Reshaping a nanobody against the ribonuclease VapC

On the Mobiluncus ribonuclease VapC, the nanobody covers a surface where strands, helices and loops meet, and where phenylalanines and leucines lie beside charged side chains. The structures described here are computed rather than measured, as is every verdict on whether a change strengthens, weakens or maintains binding.

The target sequence is: MTLVVDASVIAEVVMGTDKGILFARDLRHDRLAAPNIIVAEVTQVVRKNTLRGTIPDERARFGLENFAALNIFLFDMEDFMVEAWELRHHVTAYDAIYVVLARQLKSRLLTMDQRLVEAAPDCAFLP

The starting nanobody is: DVQLQASGGGSVQAGGSLRLSCVASQNIFEVASAGWYRQVPGSQRERVALIYYDSISYAGSVEGRFTISRDNAKNSIYLQMNNLKPEDSAVYYCRASLRNKYWGQGTQVTVSS

Predicted complex (target, then binder):
């Protein structure tokens, strides 16, 4: 079963937090998909945590290097820009891209963002 | 490098059917995001159908009339187009995305009243 995941979930996995360890275990049998922008979003979360001193540099580097091991299929989203823009009154463009992908794949969107779940309850859900 | 070859276009009267085929030079469709797009001159290319593993979706304008399918043994995807309407007239392209995007050359579909 294909499952769309966002940066709030995958950044935890990359950083090796307690939640990230549980996500990695719980998701090991799912086929993971995400918009390609997730790469920048995860890198930014890791960057912020590194600069704040929440994780050491070597842990950040290791997590980012192992991102490929998660086997997330990265979708180019240029073909979905109009669909994402149609959601402009409800969600940001960044969130809309995830919602549109999940709807197009007829899959669910796993996120830690309660506001996103409230905005797109047809597909978004909390862990 | 992957090459895609689209075929099966033609002319048909409204209400008719056509089947488009797209053959890849390598076995890519098993794991790629793939689909069919169409373009009328002067308009933007529009996604018609998408297939990714067991996920299949269609543009609202063709849902119920068009069916995308995949045959991994033949390295191919297909678009069965039924109950064709004049507004379905366009050049149709197949696409596969994995690490790169690969496009077939277009095949013309013309539906007359």
């Amino acid at each position: 079963m294909t499952l769309v995941v966002d940066a709030s979930v995958i950044a935890e996995v990359v950083m090796g937090t307690d939640k990230g360890i549980l996500f990695a275990r719980d998701l090991r049998h799912d086929r993971l998909a995400a918009p390609n922008i997730i790469v920048a979003e995860v890198t930014q979360v890791v960057r912020k945590n590194t600069l704040r001193g929440t994780i050491p540099d070597e842990r950040a580097r290791f997590g980012l290097e192992n991102f490929a091991a998660l086997n997330i299929f990265l979708f180019d989203m240029e073909d979905f820009m109009v669909e994402a823009w149609e959601l402009r009154h409800h969600v940001t463009a960044y969130d809309a891209i995830y919602v549109v992908l999940a709807r197009q794949l007829k899959s669910r969107l796993l996120t830690m963002d309660q506001r996103l779940v409230e905005a797109a309850p047809d597909c978004a859900f909390l862990p | 490098d992957v090459q895609l070859q689209a075929s099966g276009g033609g002319s048909v009267q409204a209400g008719g059917s056509l089947r488009l085929s797209c053959v890849a030079s390598q076995n890519i469709f098993e794991v790629a995001s793939a689909g069919w797009y169409r373009q009328v001159p002067g308009s933007q290319r529009e996604r018609v159908a998408l297939i990714y593993y067991d996920s299949i979706s269609y543009a609202g304008s063709v849902e119920g009339r068009f069916t995308i399918s995949r045959d991994n043994a033949k390295n191919s995807i297909y678009l069965q187009m039924n109950n064709l309407k004049p507004e379905d007239s366009a050049v149709y392209y197949c696409r596969a995305s994995l690490r790169n995007k690969y496009w077939g050359q277009g095949t013309q579909v013309t539906v007359s009243s």

Residues are numbered sequentially along each chain, not by an antibody scheme. Each mutant is built on the running best, initially the starting nanobody, and compared with it.

The first mutant changes Ser97 to Gly in CDR3, the nanobody's third binding loop. The serine's contacts are unknown because the starting design cannot be placed reliably on the target. Predicted affinity decreases. The placement stays uncertain, so no contact explains the loss.

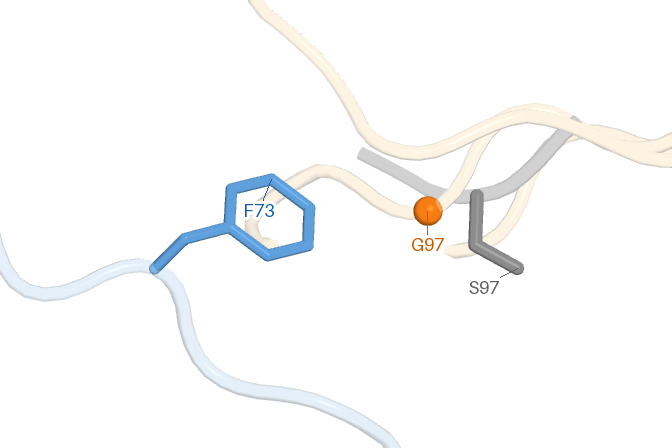
Ser97 to Gly near target Phe73, with the old side chain in gray, the new one in orange and the target in blue. Dashes in these pictures mark polar contacts in a single prediction; some don't hold up in repeat predictions, and the text doesn't count them.

In CDR2, the next replacement is Tyr52 to Phe, again with no known contacts beforehand. It is expected to enhance affinity and becomes the running best. A clear pose emerges, with Phe52 against target Arg31, Phe73, Phe75 and Leu105. Removing the hydroxyl probably spares the cost of burying a polar group in this largely hydrophobic patch.

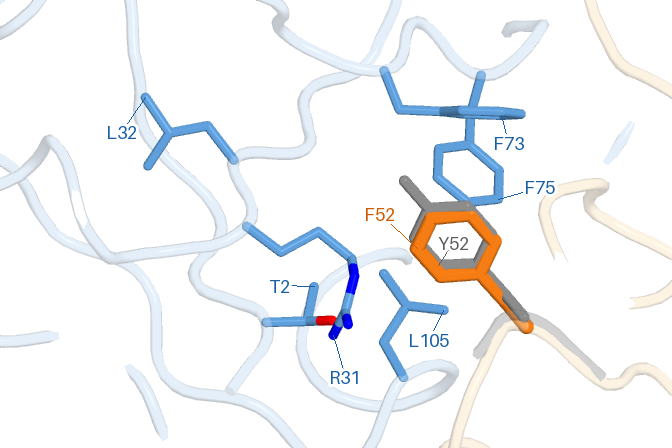
Tyr52 to Phe among target Arg31, Phe73, Phe75 and Leu105.

Ser55 to Glu in CDR2 comes with Arg95 to Tyr in CDR3. Ser55 rests on target Leu105 and hydrogen-bonds to its backbone, while Arg95 forms salt bridges with target Asp76 and Asp79. Predicted affinity decreases sharply, and the pose becomes unreliable. Lost charge pairing or a poorly fitting glutamate could be responsible.

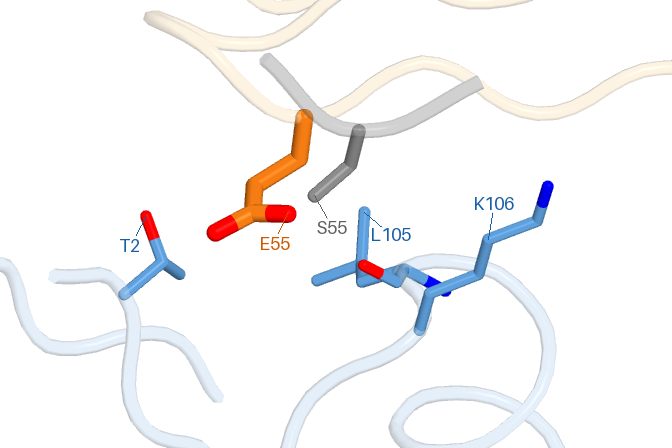
Ser55 to Glu beside target Thr2, Leu105 and Lys106.

Another mutant pairs Tyr53 to Leu in CDR2 with Ser97 to Gly. Tyr53 lies against target Arg31, and Ser97 grazes target Phe73. The pair is expected to reduce affinity greatly, and no dependable pose remains. Leucine may suit the flat end of arginine less well than a ring does, although the glycine was already unfavorable in the starting design.

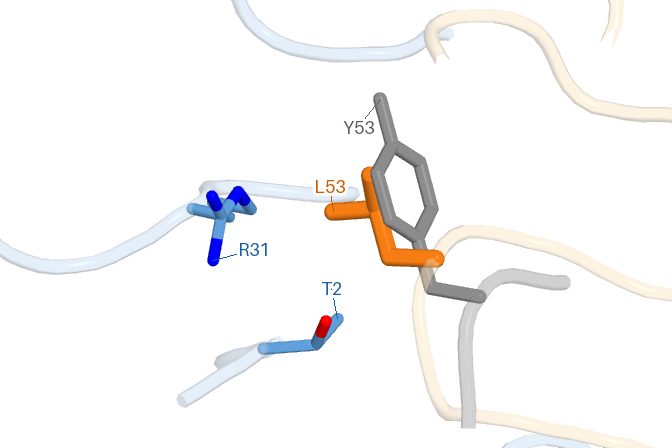
Tyr53 to Leu near target Thr2 and Arg31.

Next come Ser33 to Ala in CDR1 and Asp54 to Glu in CDR2. Ser33 sits against target Phe73 and Phe75, whereas Asp54 has no consistent partner. Predicted affinity increases, and both replacements are carried forward. Ala33 keeps the same neighbors, while Glu54 forms a salt bridge with target Arg31 and a hydrogen bond to the backbone of target Thr2. Glutamate's longer reach and alanine's nonpolar methyl group may both help.

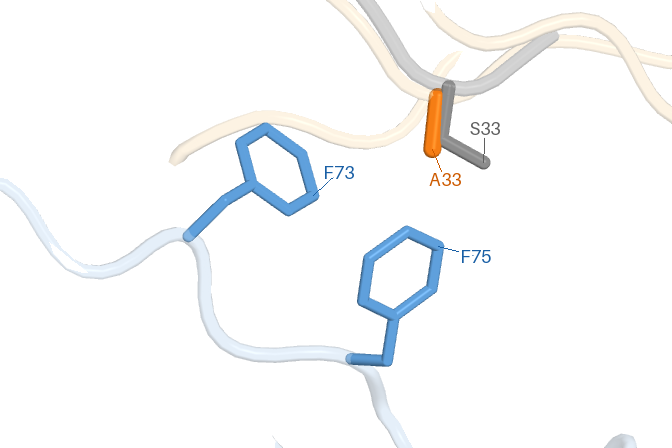
Ser33 to Ala beside target Phe73 and Phe75.

Ala33 to Gly and Tyr53 to Asp alter the side chains that meet the target phenylalanines and Arg31, respectively. A large decrease in predicted affinity follows, with no trustworthy pose. Both replacements remove packing surface, which a negative charge near the arginine apparently cannot make up for.

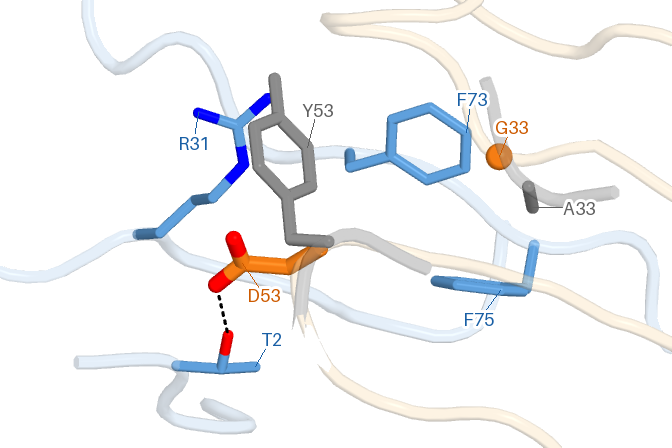
Tyr53 to Asp and Ala33 to Gly with target Thr2, Arg31, Phe73 and Phe75.

The following mutant changes Tyr53 to His, at the contact with target Arg31, and Ser55 to Lys, at the contact with target Leu105. It is expected to reduce affinity substantially. The nanobody no longer settles convincingly, perhaps because histidine offers a smaller ring or because a long, positive lysine fits badly near target Lys106.

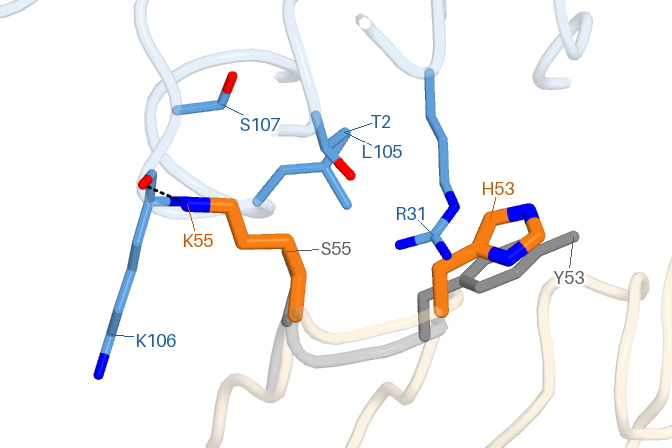
Ser55 to Lys and Tyr53 to His with target Arg31, Leu105 and Lys106.

Tyr53 to Leu returns, now with Ser97 to Thr. The old residues lean on target Arg31 and brush target Phe73, respectively. Predicted affinity decreases steeply, and the pose is again uncertain. The leucine shared with the earlier pair is the natural suspect, though it is not tested alone.

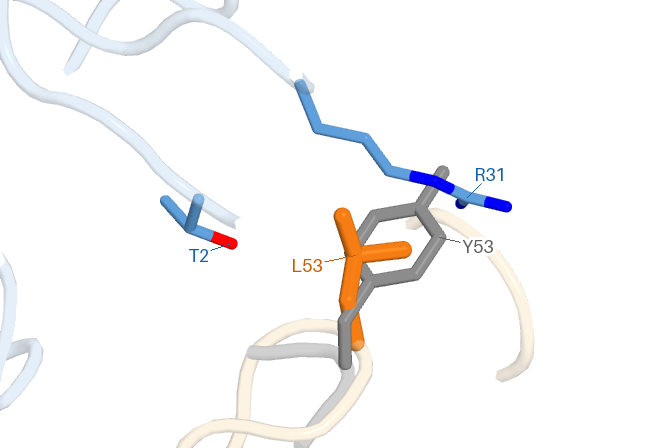
Tyr53 to Leu alongside target Thr2 and Arg31.

Phe52 to Trp is combined with Leu98 to Tyr in CDR3. Phe52 now nestles among target Thr2, Arg31, Phe73, Phe75 and Leu105, while Leu98 only skims Phe73. These replacements are expected to reduce affinity. Trp52 trades contact with Arg31 for the target's own Ala33, and Tyr98 remains marginal. The larger indole may fit the patch less neatly.

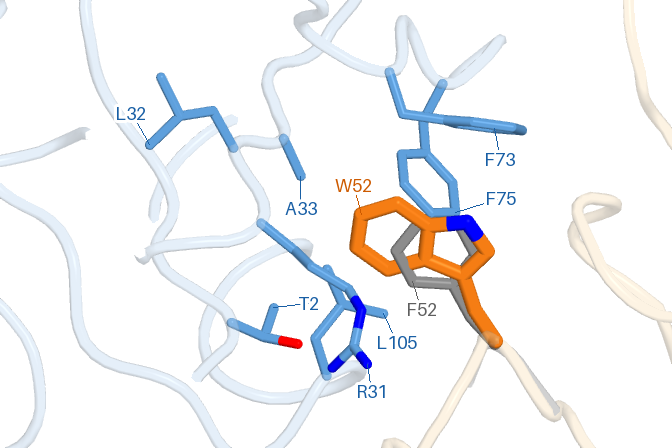
Phe52 to Trp among target Arg31, Ala33, Phe73, Phe75 and Leu105.

Ile56 to Thr in CDR2 accompanies Ser97 to Asp. The backbone of Ile56 hydrogen-bonds to target Lys106, and Ser97 lightly touches target Phe73. Predicted affinity increases, making this the running best. Thr56 keeps the backbone bond, while Asp97 sits near the like-charged target Asp76, normally a liability. In the binder's framework, Tyr37 gains a hydrogen bond to target Asp79, and both Tyr37 and Arg47 now pack against that residue. However, Arg47 loses its bond to the Asp79 backbone and its salt bridge with target Glu83, and binder Ser57 loses its bond to the backbone of target Gln104. These mixed shifts do not clearly explain the gain.

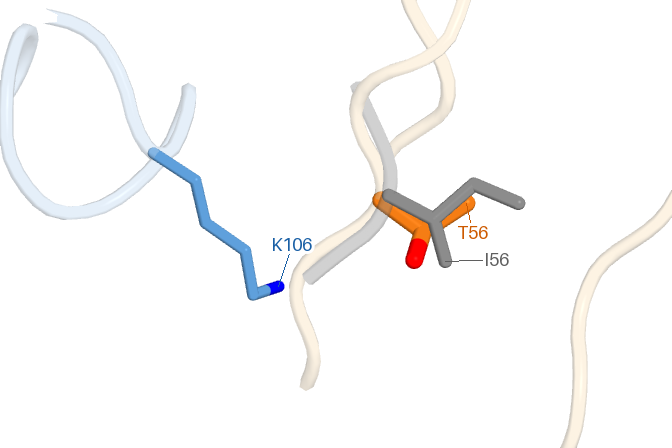
Ile56 to Thr beside target Lys106.

Val31 to Lys in CDR1 is tried with Arg99 to Gly in CDR3. Val31 just reaches target Phe73, and Arg99 makes no lasting target contact. The mutant is expected to enhance affinity, so both replacements stay. Lys31 and Gly99 are as peripheral as their predecessors, and the contacts offer no explanation.

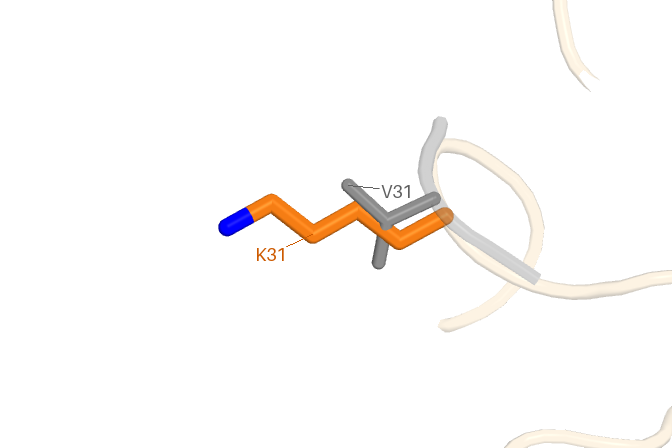
Val31 to Lys, with no target residue close enough to be drawn.

Tyr53 to Gln and Glu54 to Tyr both concern target Arg31, which the old residues engage by packing and a salt bridge, respectively. Predicted affinity decreases greatly. Gln53 still meets Arg31 and adds a hydrogen bond to target Thr2, but Tyr54 finds no stable partner and binder Phe52 loses touch with Arg31. A looser hold on this arginine is the likely cost.

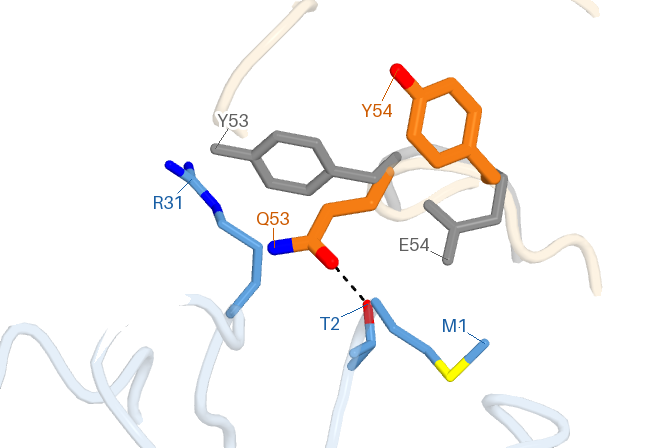
Tyr53 to Gln and Glu54 to Tyr near target Met1, Thr2 and Arg31.

Ser55 to Gly and Ser57 to Met replace CDR2 serines that contact target Leu105 and Gln104, respectively. Together they are expected to reduce affinity severely, leaving no reliable pose. Glycine may loosen the loop and forfeit the serine's contacts, or methionine may crowd its neighbors.

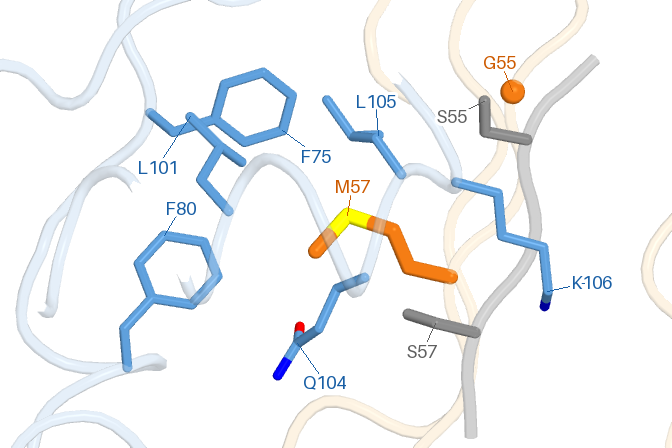
Ser57 to Met and Ser55 to Gly near target Phe80, Gln104, Leu105 and Lys106.

Tyr53 to Ser is paired with Arg95 to Pro, changing the ring on target Arg31 and the partner of target Asp76 and Asp79. The decrease in predicted affinity is large. Ser53 touches Arg31 and hydrogen-bonds to target Thr2, but Pro95 has no steady contact, and binder Glu54 and Lys101 lose their salt bridges to Arg31 and Asp76. New packing by binder Ala32, Phe52 and Leu98 seems unable to offset the lost charge pairs.

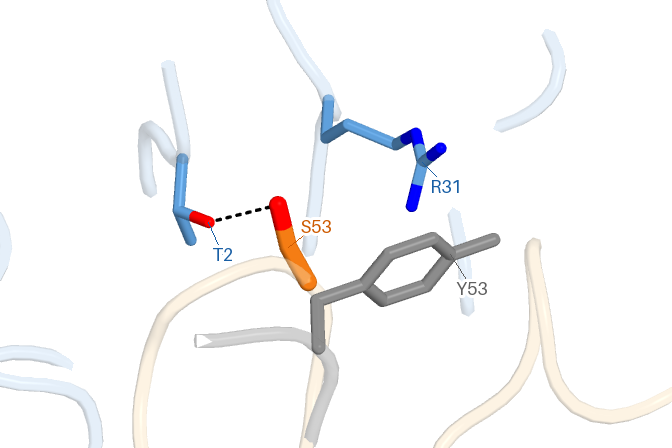
Tyr53 to Ser near target Thr2 and Arg31.

Lys31 to Tyr and Leu98 to Phe put rings at positions that graze target Phe73. Predicted affinity decreases. Tyr31 still scarcely reaches Phe73, and Phe98 makes no persistent contact, so the added bulk appears to bring no useful packing.

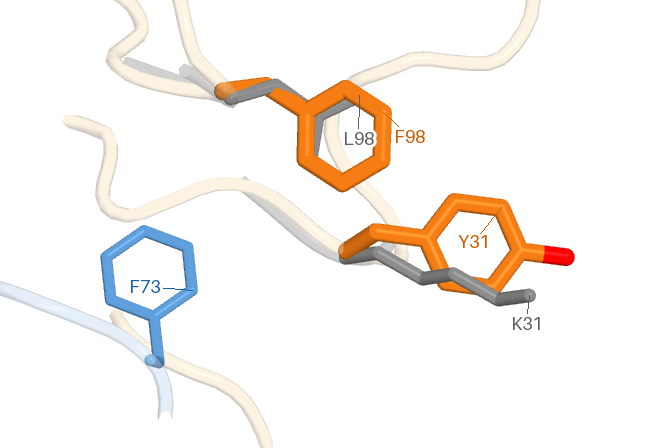
Lys31 to Tyr and Leu98 to Phe with target Phe73.

Ser57 to Glu alters a residue resting on target Gln104. Predicted affinity is essentially unchanged, and the running best keeps its serine. Glu57 retains that contact and adds a salt bridge with target Lys106, while binder Phe52 loses contact with target Arg31. The effects may cancel, or the bridge may be worth little in competition with water.

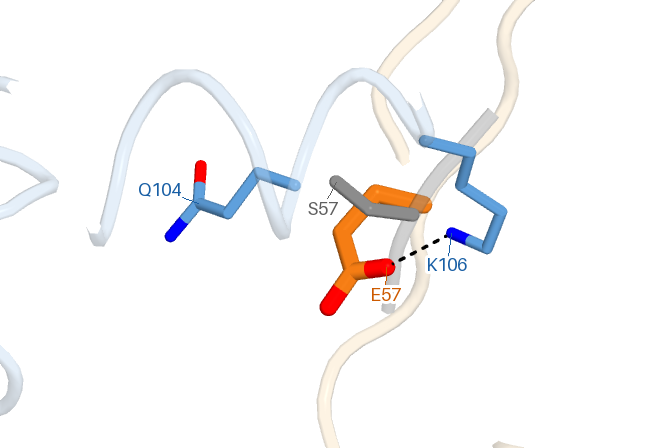
Ser57 to Glu beside target Gln104 and Lys106.

Leu50 to Phe and Tyr53 to Trp both enlarge CDR2 side chains. Leu50 brushes target Gln104 and Leu105, and Tyr53 lies on target Arg31. This mutant is expected to reduce affinity sharply. Phe50 presses against target Phe75 and Leu105, and Trp53 stays on Arg31, but binder Phe52 and Glu54 both lose that arginine. The bigger rings plausibly displace their neighbors.

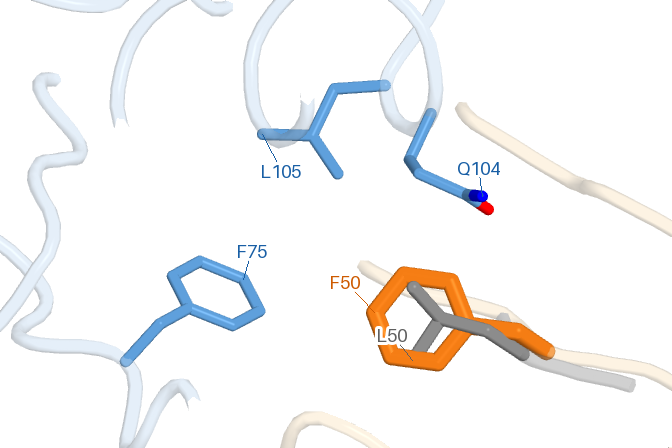
Leu50 to Phe near target Phe75, Gln104 and Leu105.

The overall best carries Val31 to Lys, Ser33 to Ala, Tyr52 to Phe, Asp54 to Glu, Ile56 to Thr, Ser97 to Asp and Arg99 to Gly. Its predicted affinity is far higher than that of the start, and its interface is modelled with moderate confidence.

Its sequence is: DVQLQASGGGSVQAGGSLRLSCVASQNIFEKAAAGWYRQVPGSQRERVALIFYESTSYAGSVEGRFTISRDNAKNSIYLQMNNLKPEDSAVYYCRADLGNKYWGQGTQVTVSS

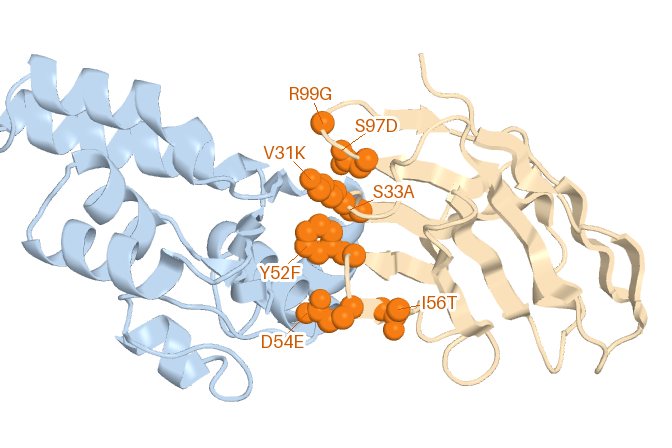
The whole final complex, with the target in pale blue, the binder in pale orange and side chains that differ from the start as orange spheres.

Against this target, the predictions favor a snug hydrophobic center bordered by matched charges. Binder position 52 does best as phenylalanine, the only gain traced to a single replacement, with a small alanine at 33 sharing target Phe73 and Phe75. On one side, Tyr53 and Glu54 hold target Arg31. On another, Arg95 and Lys101 pair with target Asp76, while Arg95, Arg47 and Tyr37 engage target Asp79. Small polar residues at 55 to 57 follow the target from Gln104 to Lys106.

The predictions disfavor bulkier rings at binder positions 50, 52 and 53, aromatics at the peripheral 31 and 98, and new contacts gained at the expense of the salt bridges to target Arg31, Asp76 and Asp79. Every mutant that replaces Tyr53, Ser55 or Arg95 has much lower predicted affinity, so keeping them is the favored choice, although each was only changed alongside another residue.